Mutating a nanobody against a Xanthomonadales carboxypeptidase regulatory-like domain-containing protein

The surface this nanobody covers is a patch of beta strands and neighboring loops, where aromatic and aliphatic side chains lie beside exposed backbone groups. The target is a carboxypeptidase regulatory-like domain-containing protein from Xanthomonadales, and the sequence may represent just one domain. Every structure and binding outcome here comes from computation, not from measurement.

Target sequence: MLHRRRLATLLLCSVLGAGSAHAQSSTLIGTTSDASTHEPLAGVRMTARGANGGTPTTVATDSSGNYRLTDLAPGTYTLQWDKPGYFTFVRADVQVRPNRTLRVNTELLPMAQSD

Starting nanobody: EVQLVESGGGLVQAGGFLRLSCELRGSTLSSGFTAWFRQAPGKEREFVAGMSSGTYYSEFVKGRFTISRDNAKSTVYLQMSSLKPEDTAIYFCARSPSSRVYPGPSYFDYWGRGTQVTVSS

This is the structural model for those sequences.
């Protein structure tokens, strides 16, 4: 008669529920328009460059001149707007607060002048 | 009376740097639009950079120049780096008290006399 030896392995495992850590994220929105006509500008490239490094994030304005950038980490940003035919516009030292929506509306100066 | 006084021009080698200053006398910088223009021999005066609630740059700047201000000194600066021979020009400071501005020279009410920048190869 062979006795079954069972080795009891003490599994020290408490299954704790997932922690309630929530990533803080922020949203940047705004409109971009022509400074001379006040008409909305589509296809304006807005680039957000964080002071903490990382890859700059780029979005474009829609047909109504609106842009939206979600899931933005809190911090200090330099924002840049580019469109062919317009001077580059820059906003430095933009403070993005945790879990907030920041609105930055801009006007771009056209390079071409009437006549 | 409002007066703009440029300074900081000179001769510099390619790849060098200069800081231009534009002192505003007889008014404050708290509002309006202040800009730098340049004019090379035989060329029209062209917009370089401007400042209001933010900063505007011509495409040819390509990150080489930075406009800034010191409101306590009533002074606007143009920090120029990575200078090229094609940057050789007379640099003018211009100002409009209006918050609504166009980049053309005719929209500016006040002009400085200019400062020469010469970039040698």
């Amino acid at each position: 008669m062979l006795h079954r030896r069972r080795l009891a392995t003490l599994l020290l495992c408490s299954v704790l529920g997932a922690g309630s850590a929530h990533a803080q994220s922020s949203t940047l929105i705004g409109t971009t328009s022509d400074a001379s006509t006040h008409e909305p500008l589509a296809g304006v490239r807005m680039t957000a460059r964080g002071a903490n490094g990382g890859t700059p994030t780029t979005v474009a304005t829609d047909s109504s001149g609106n842009y939206r950038l979600t899931d933005l980490a809190p911090g200090t940003y330099t924002l840049q707007w580019d469109k062919p035919g317009y001077f580059t516009f820059v906003r430095a030292d933009v403070q993005v607060r945790p879990n907030r929506t920041l609105r930055v509306n801009t006007e771009l100066l056209p390079m071409a002048q009437s006549d | 009376e409002v007066q703009l006084v440029e300074s900081g021009g000179g001769l510099v080698q390619a790849g060098g740097f200069l800081r231009l200053s534009c002192e505003l006398r007889g008014s404050t910088l708290s509002s309006g639009f202040t800009a730098w223009f340049r004019q090379a021999p035989g060329k029209e005066r062209e917009f370089v950079a401007g400042m209001s609630s933010g900063t505007y740059y011509s495409e040819f700047v390509k990150g080489r120049f930075t406009i800034s201000r010191d409101n306590a000194k009533s002074t606007v600066y143009l920090q120029m780096s990575s200078l090229k021979p094609e940057d050789t020009a007379i640099y003018f400071c211009a100002r409009s008290p209006s918050s609504r501005v166009y980049p053309g020279p005719s929209y500016f009410d006040y002009w400085g006399r200019g400062t020469q920048v010469t970039v040698s190869s």

Numbering is sequential along each chain and follows no antibody scheme. At the start, the binder's CDR2 lies along a target strand, with T55 and Y57 forming backbone hydrogen bonds to target V90 and T88. Binder F33, Y56 and P103 pack on target L109, while binder F47, S58 and P103 meet target F87. From CDR3, R100 and Y102 reach the target loop containing A35, S36 and H38.

Each design is made from, and compared with, the best one so far, which I call the working design. Mutations are always in the binder.

The first design is T55G/S58Y, in CDR2. T55 pairs its backbone with target V90, and S58 rests against target F87. The pair is predicted to weaken binding, and no reliable complex emerges. A tyrosine may be too large for the space beside F87, though the two mutations cannot be separated here.

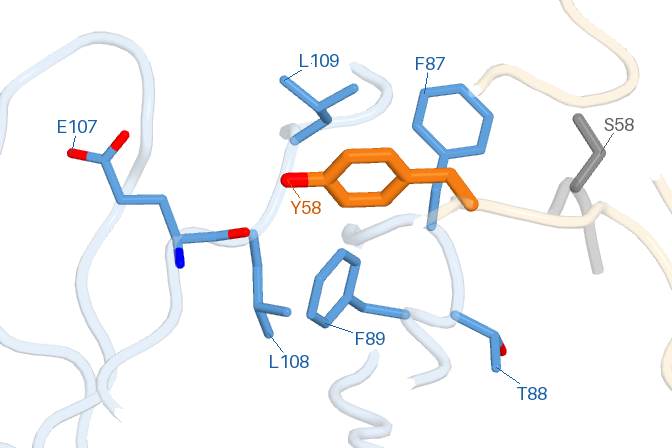
S58Y laid onto the earlier pose near target F87, T88 and F89, with the old side chain gray, the new one orange and target residues blue. Dashes in these pictures mark polar contacts in a single prediction; a bond that most other predictions lack is treated as absent in the text.

Next comes G54D/Y56F. G54 only grazes target F89, V90 and R91, while Y56 packs on target F89 and L109 and hydrogen bonds to the backbone of E107. This is computed to be strongly unfavorable, with no trustworthy placement of the binder. Losing the hydroxyl could be responsible, as could putting a charged side chain where glycine sits close to the strand.

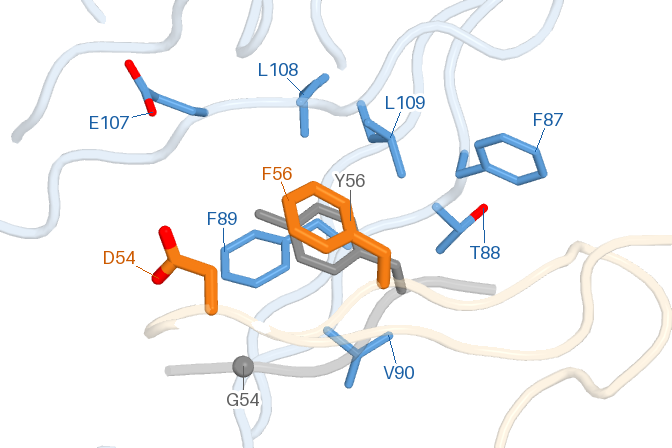
Y56F and G54D, with target F87 to V90 and E107 to L109.

V101F enlarges a CDR3 residue that brushes target A35 and L109. Predicted binding is essentially unchanged. The new ring packs on L109, and binder Y102 gains contact with target Q113, but extra contact evidently need not bring a benefit. The mutation is not kept.

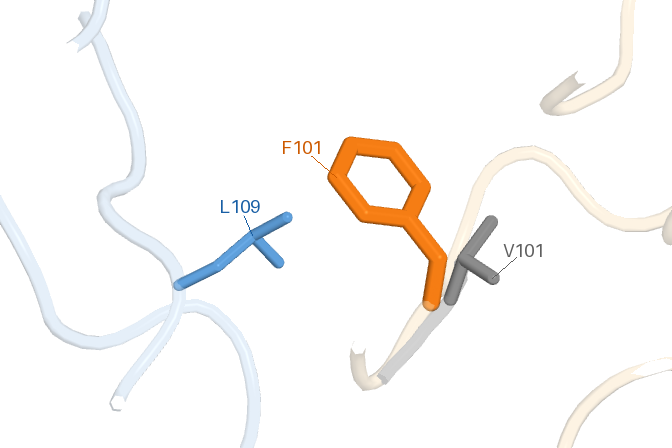
V101F beside target L109.

Y107F removes the hydroxyl from a CDR3 tyrosine that has no persistent contact with the target. It is predicted to strengthen binding and enters the working design. F107 has no lasting contact either, but binder Y56 now packs on target L108, and binder K62 on target T88. The effect may be indirect, through how the nanobody settles on the surface.

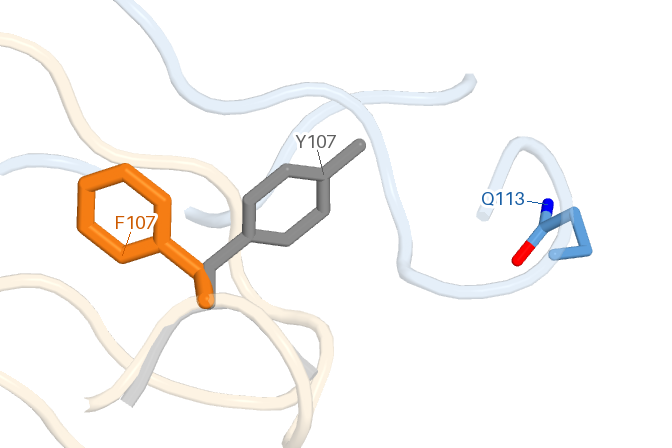
Y107F and target Q113.

Y56F is now made alone. The tyrosine lies against target F89, L108 and L109 and hydrogen bonds to the E107 backbone. The change is computed to be unfavorable. Phenylalanine keeps F89 and L109 but loses the hydrogen bond and the L108 contact, which suggests that the hydroxyl helps anchor the ring in this pose.

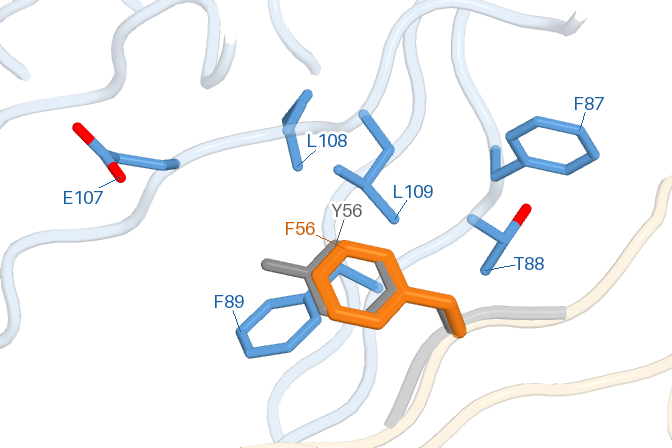
Y56F among target F87 to F89 and E107 to L109.

R100S shortens a CDR3 arginine that both packs on and hydrogen bonds to target H38. Binding is predicted to weaken. Serine merely skims target A35 and E107, and although binder Y102 picks up target P110, binder Y56 loses L108. Serine is probably too short to bridge to the H38 loop.

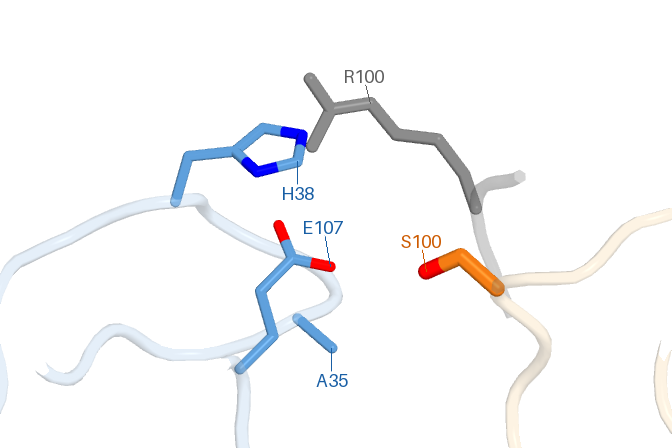
R100S with target A35, H38 and E107.

R100W puts a large aromatic in place of that same arginine against target H38. The predicted result is much weaker binding, and the complex cannot be modelled with confidence. Size alone seems no substitute for a flexible chain with a charged, hydrogen-bonding tip.

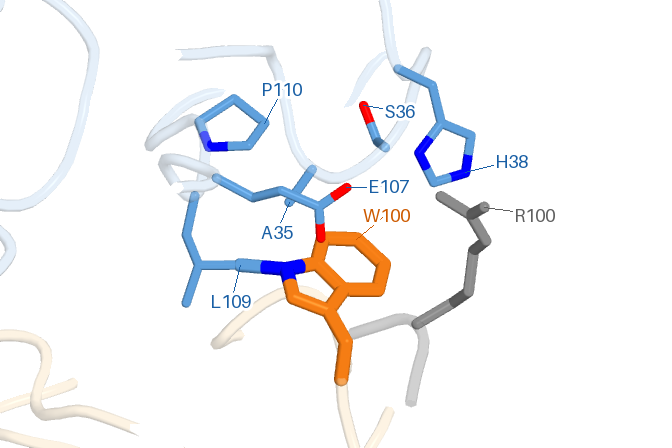
R100W near target A35, S36, H38, E107, L109 and P110.

With Y56L, an aliphatic side chain replaces the tyrosine that contacts target F89 and E107 to L109. This is computed to be highly unfavorable, and no convincing pose is found. Leucine is hydrophobic, but it lacks the flat ring and the hydroxyl, both of which this site may favor.

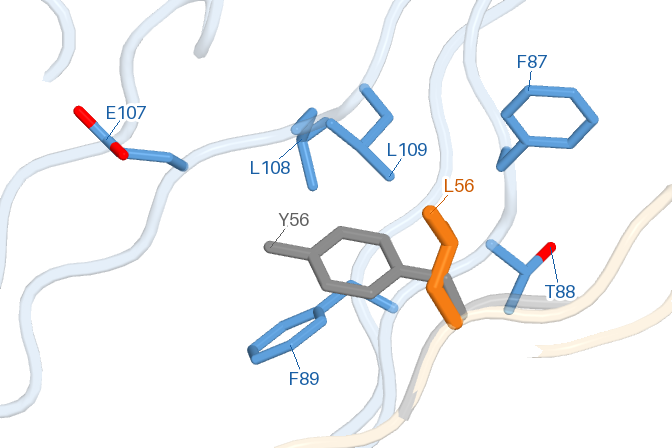
Y56L laid onto the earlier pose, with target F87 to F89 and E107 to L109.

R100D/G104E brings two acids into CDR3. R100 engages target H38, and G104 lightly touches target D115. Together they are predicted to weaken binding sharply, leaving the pose undefined. Beyond the loss of arginine, repulsion from target E107 and D115 is plausible, but neither mutation can be blamed individually.

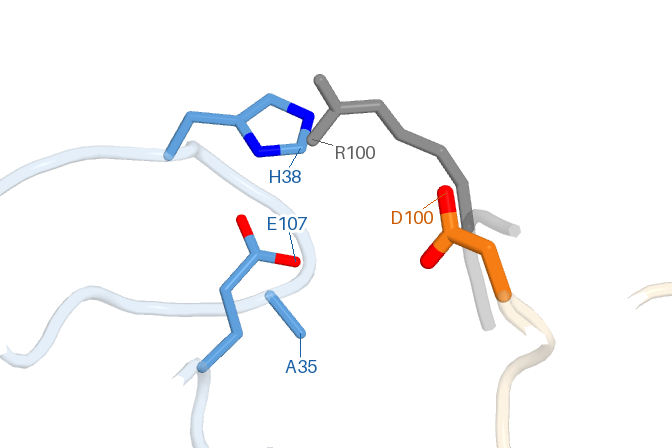
R100D with target A35, H38 and E107.

S58G strips away the small side chain resting on target F87. The computed effect is about neutral, so the working design stands. Glycine hardly reaches F87, and binder E59 gains target M111, while the contacts of binder Y56 with L108 and K62 with T88 disappear. The serine side chain appears to contribute little overall.

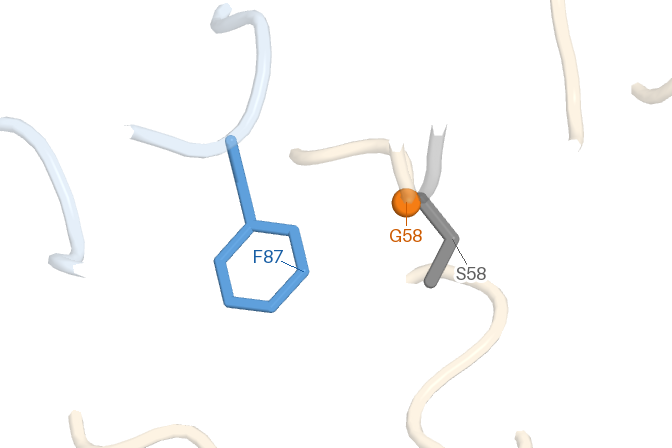
S58G next to target F87.

P103S replaces a CDR3 proline that packs on target F87. This is computed to be favorable and is carried forward with Y107F. Serine retains F87 and adds a hydrogen bond to the backbone of target P110. Binder R100 gains one to the A35 backbone but stops packing on H38, and binder Y102 leaves S36. A small polar residue may suit this spot because it can engage exposed backbone while loosening the loop.

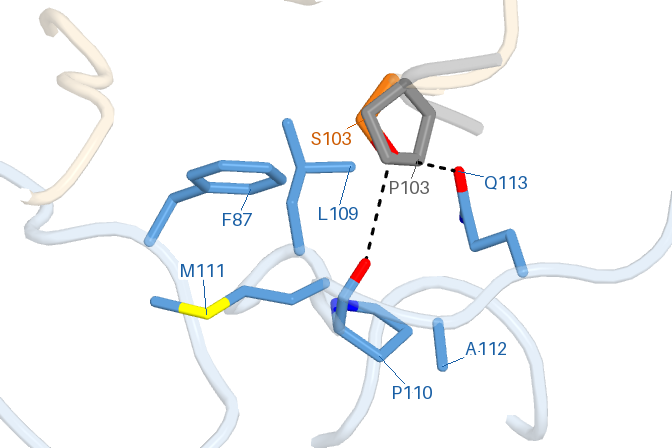
P103S with target F87 and L109 to Q113.

Y56F/S58D alters both the tyrosine, which packs on target F89 and L109 and bonds to the E107 backbone, and the serine on target F87. Predicted binding stays about level, and the pair is not adopted. The binder takes a different pose, with F56 on target V90 and D58 making no stable contact. This therefore does not show that the hydroxyl is dispensable in the original arrangement.

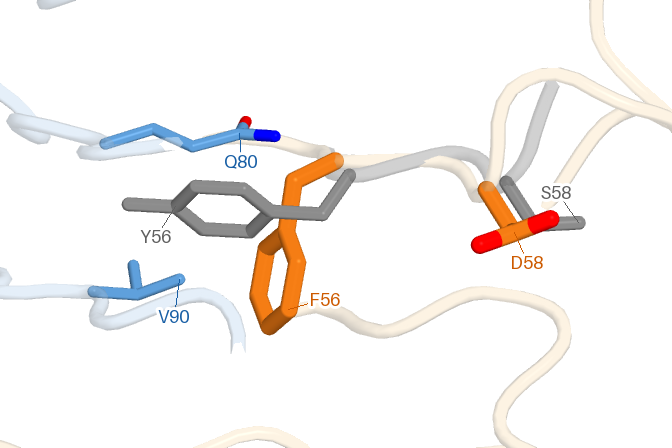
Y56F and S58D, with the old binder laid onto the new pose, near target Q80 and V90.

S58F/S103F swaps in phenylalanine for two serines that lie against target F87, with S103 also bonding to the P110 backbone. The combination is predicted to weaken binding greatly, and no dependable pose remains. The rings may crowd F87, and the serine hydroxyl at 103 is gone too. Their separate effects are unknown.

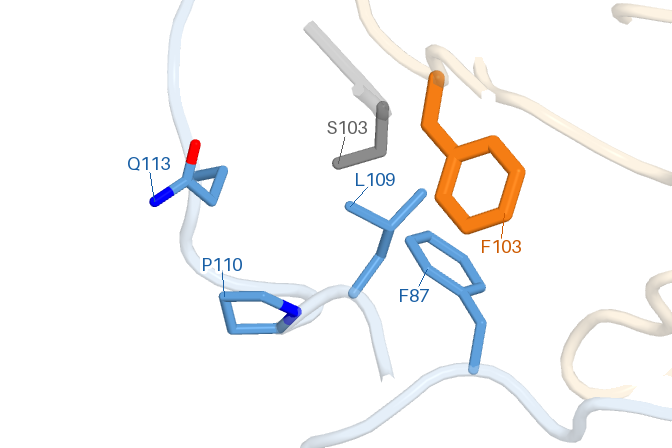
S103F with target F87, L109, P110 and Q113.

In T55G/G104N, the threonine hydrogen bonds to the backbone of target V90, including through its own backbone, while the glycine has no consistent target contact. The pair is predicted to strengthen binding, and both join the working design. G55 preserves the backbone pairing, which needs no side chain. N104 hydrogen bonds to target D115, while binder S103 loses its bond to P110. A neutral amide is a sensible partner for aspartate, but the gain belongs to the pair. The result also makes S58Y the likelier culprit in T55G/S58Y, although the background differs.

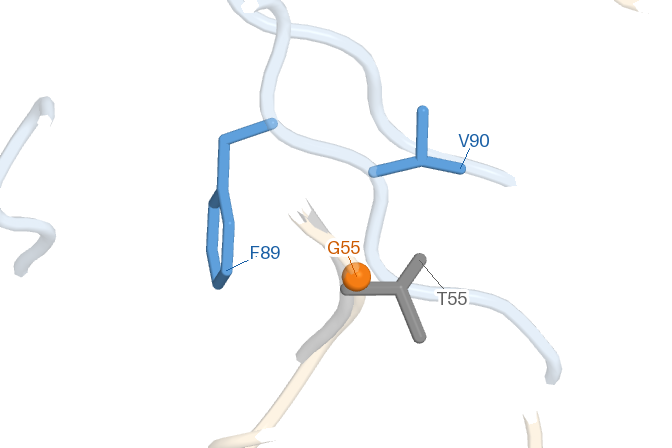
T55G beside target F89 and V90.

R100S returns in this new background, where the arginine hydrogen bonds to the backbone of target S36. Here it is computed to be strongly unfavorable. Serine holds no contact with the target, and the binder moves to another pose. The arginine's exact partner varies between designs, so its value may lie in reaching that loop at all.

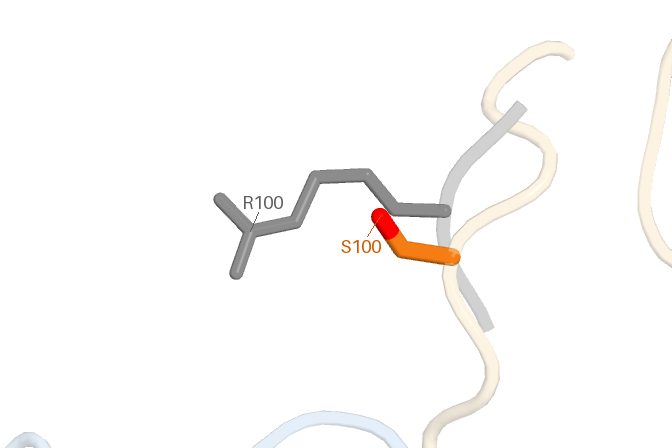
R100S, with the old binder laid onto the new pose and no target residue close enough to draw.

Y56K/Y57R makes two CDR2 aromatics positively charged. Y56 contacts target F89 and E107 to L109, while Y57 pairs its backbone with target T88 and packs on V90. A large loss of binding is predicted. In the different pose that results, K56 lies on target F87, and R57 packs on target A112 and pairs with its backbone. Charged chains are probably a poor match for the hydrophobic surface the rings covered.

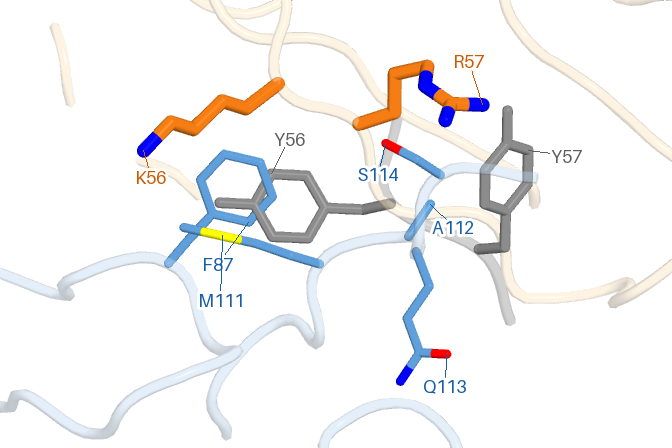
Y57R and Y56K, with the old binder laid onto the new pose, near target F87 and M111 to S114.

Y56V places a short, branched residue where the tyrosine packs on target F89, L108 and L109 and bonds to the E107 backbone. The mutation is computed to be unfavorable. The pose shifts, and valine packs on F87, F89 and L109 without the hydrogen bond, again suggesting that hydrophobic contact alone falls short. The contacts do not explain why valine fares less badly than leucine did, albeit in another background.

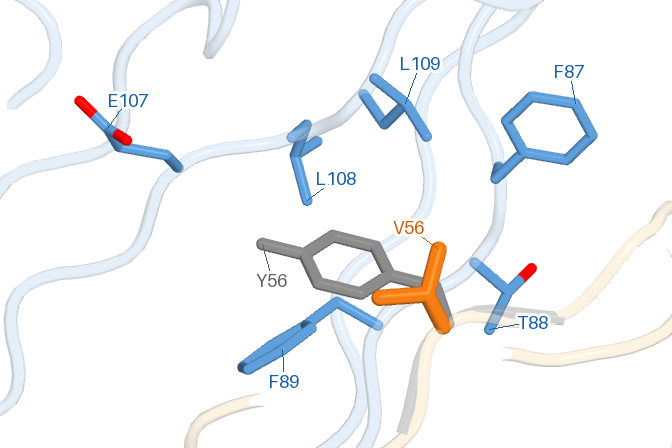
Y56V with target F87 to F89 and E107 to L109.

The best design overall is T55G/P103S/G104N/Y107F. It is predicted to bind much more strongly than the starting nanobody, and its interface is modelled with confidence.

Final sequence: EVQLVESGGGLVQAGGFLRLSCELRGSTLSSGFTAWFRQAPGKEREFVAGMSSGGYYSEFVKGRFTISRDNAKSTVYLQMSSLKPEDTAIYFCARSPSSRVYSNPSFFDYWGRGTQVTVSS

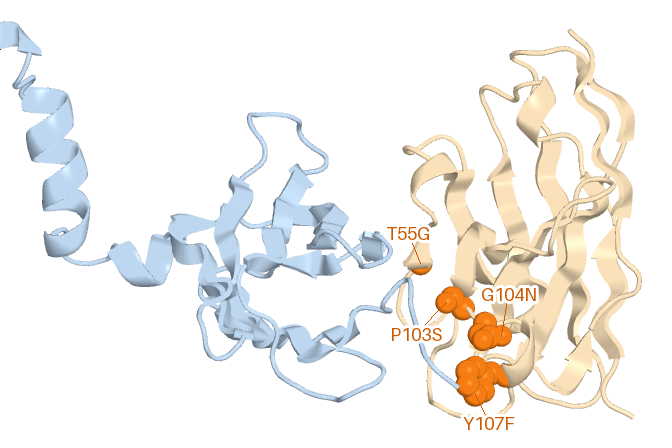
The whole final complex, with the target pale blue, the binder pale orange and the side chains that differ from the start as orange spheres.

On this target, the predictions favor a binder that pairs with the strand at T88 and V90 and covers the hydrophobic surface of F87, F89, L108 and L109. Binder positions 55 and 57 supply the backbone pairing, with glycine sufficient at 55 and the Y57 ring lying on V90. Position 56 prefers tyrosine, which combines packing with a hydrogen bond to the target's E107 backbone. Position 100 prefers arginine, long enough to reach the target loop from A35 to H38.

Around target F87, where binder F47 also packs, the predictions favor small residues: serine or glycine at 58 and serine at 103, which in the final model also touches target L109 and makes a backbone hydrogen bond to Q113. Phenylalanine is preferred to tyrosine at 107 and ends up packing on target D115, the same residue that accepts a hydrogen bond from binder N104, a mutation seen only alongside T55G.

The clearest things to avoid are replacing Y56 or R100. Bulky aromatics at 58 and 103, acids at 54, 100 and 104, and positive charges at 56 and 57 also belong to designs with weaker predicted binding, though these were only tested in pairs.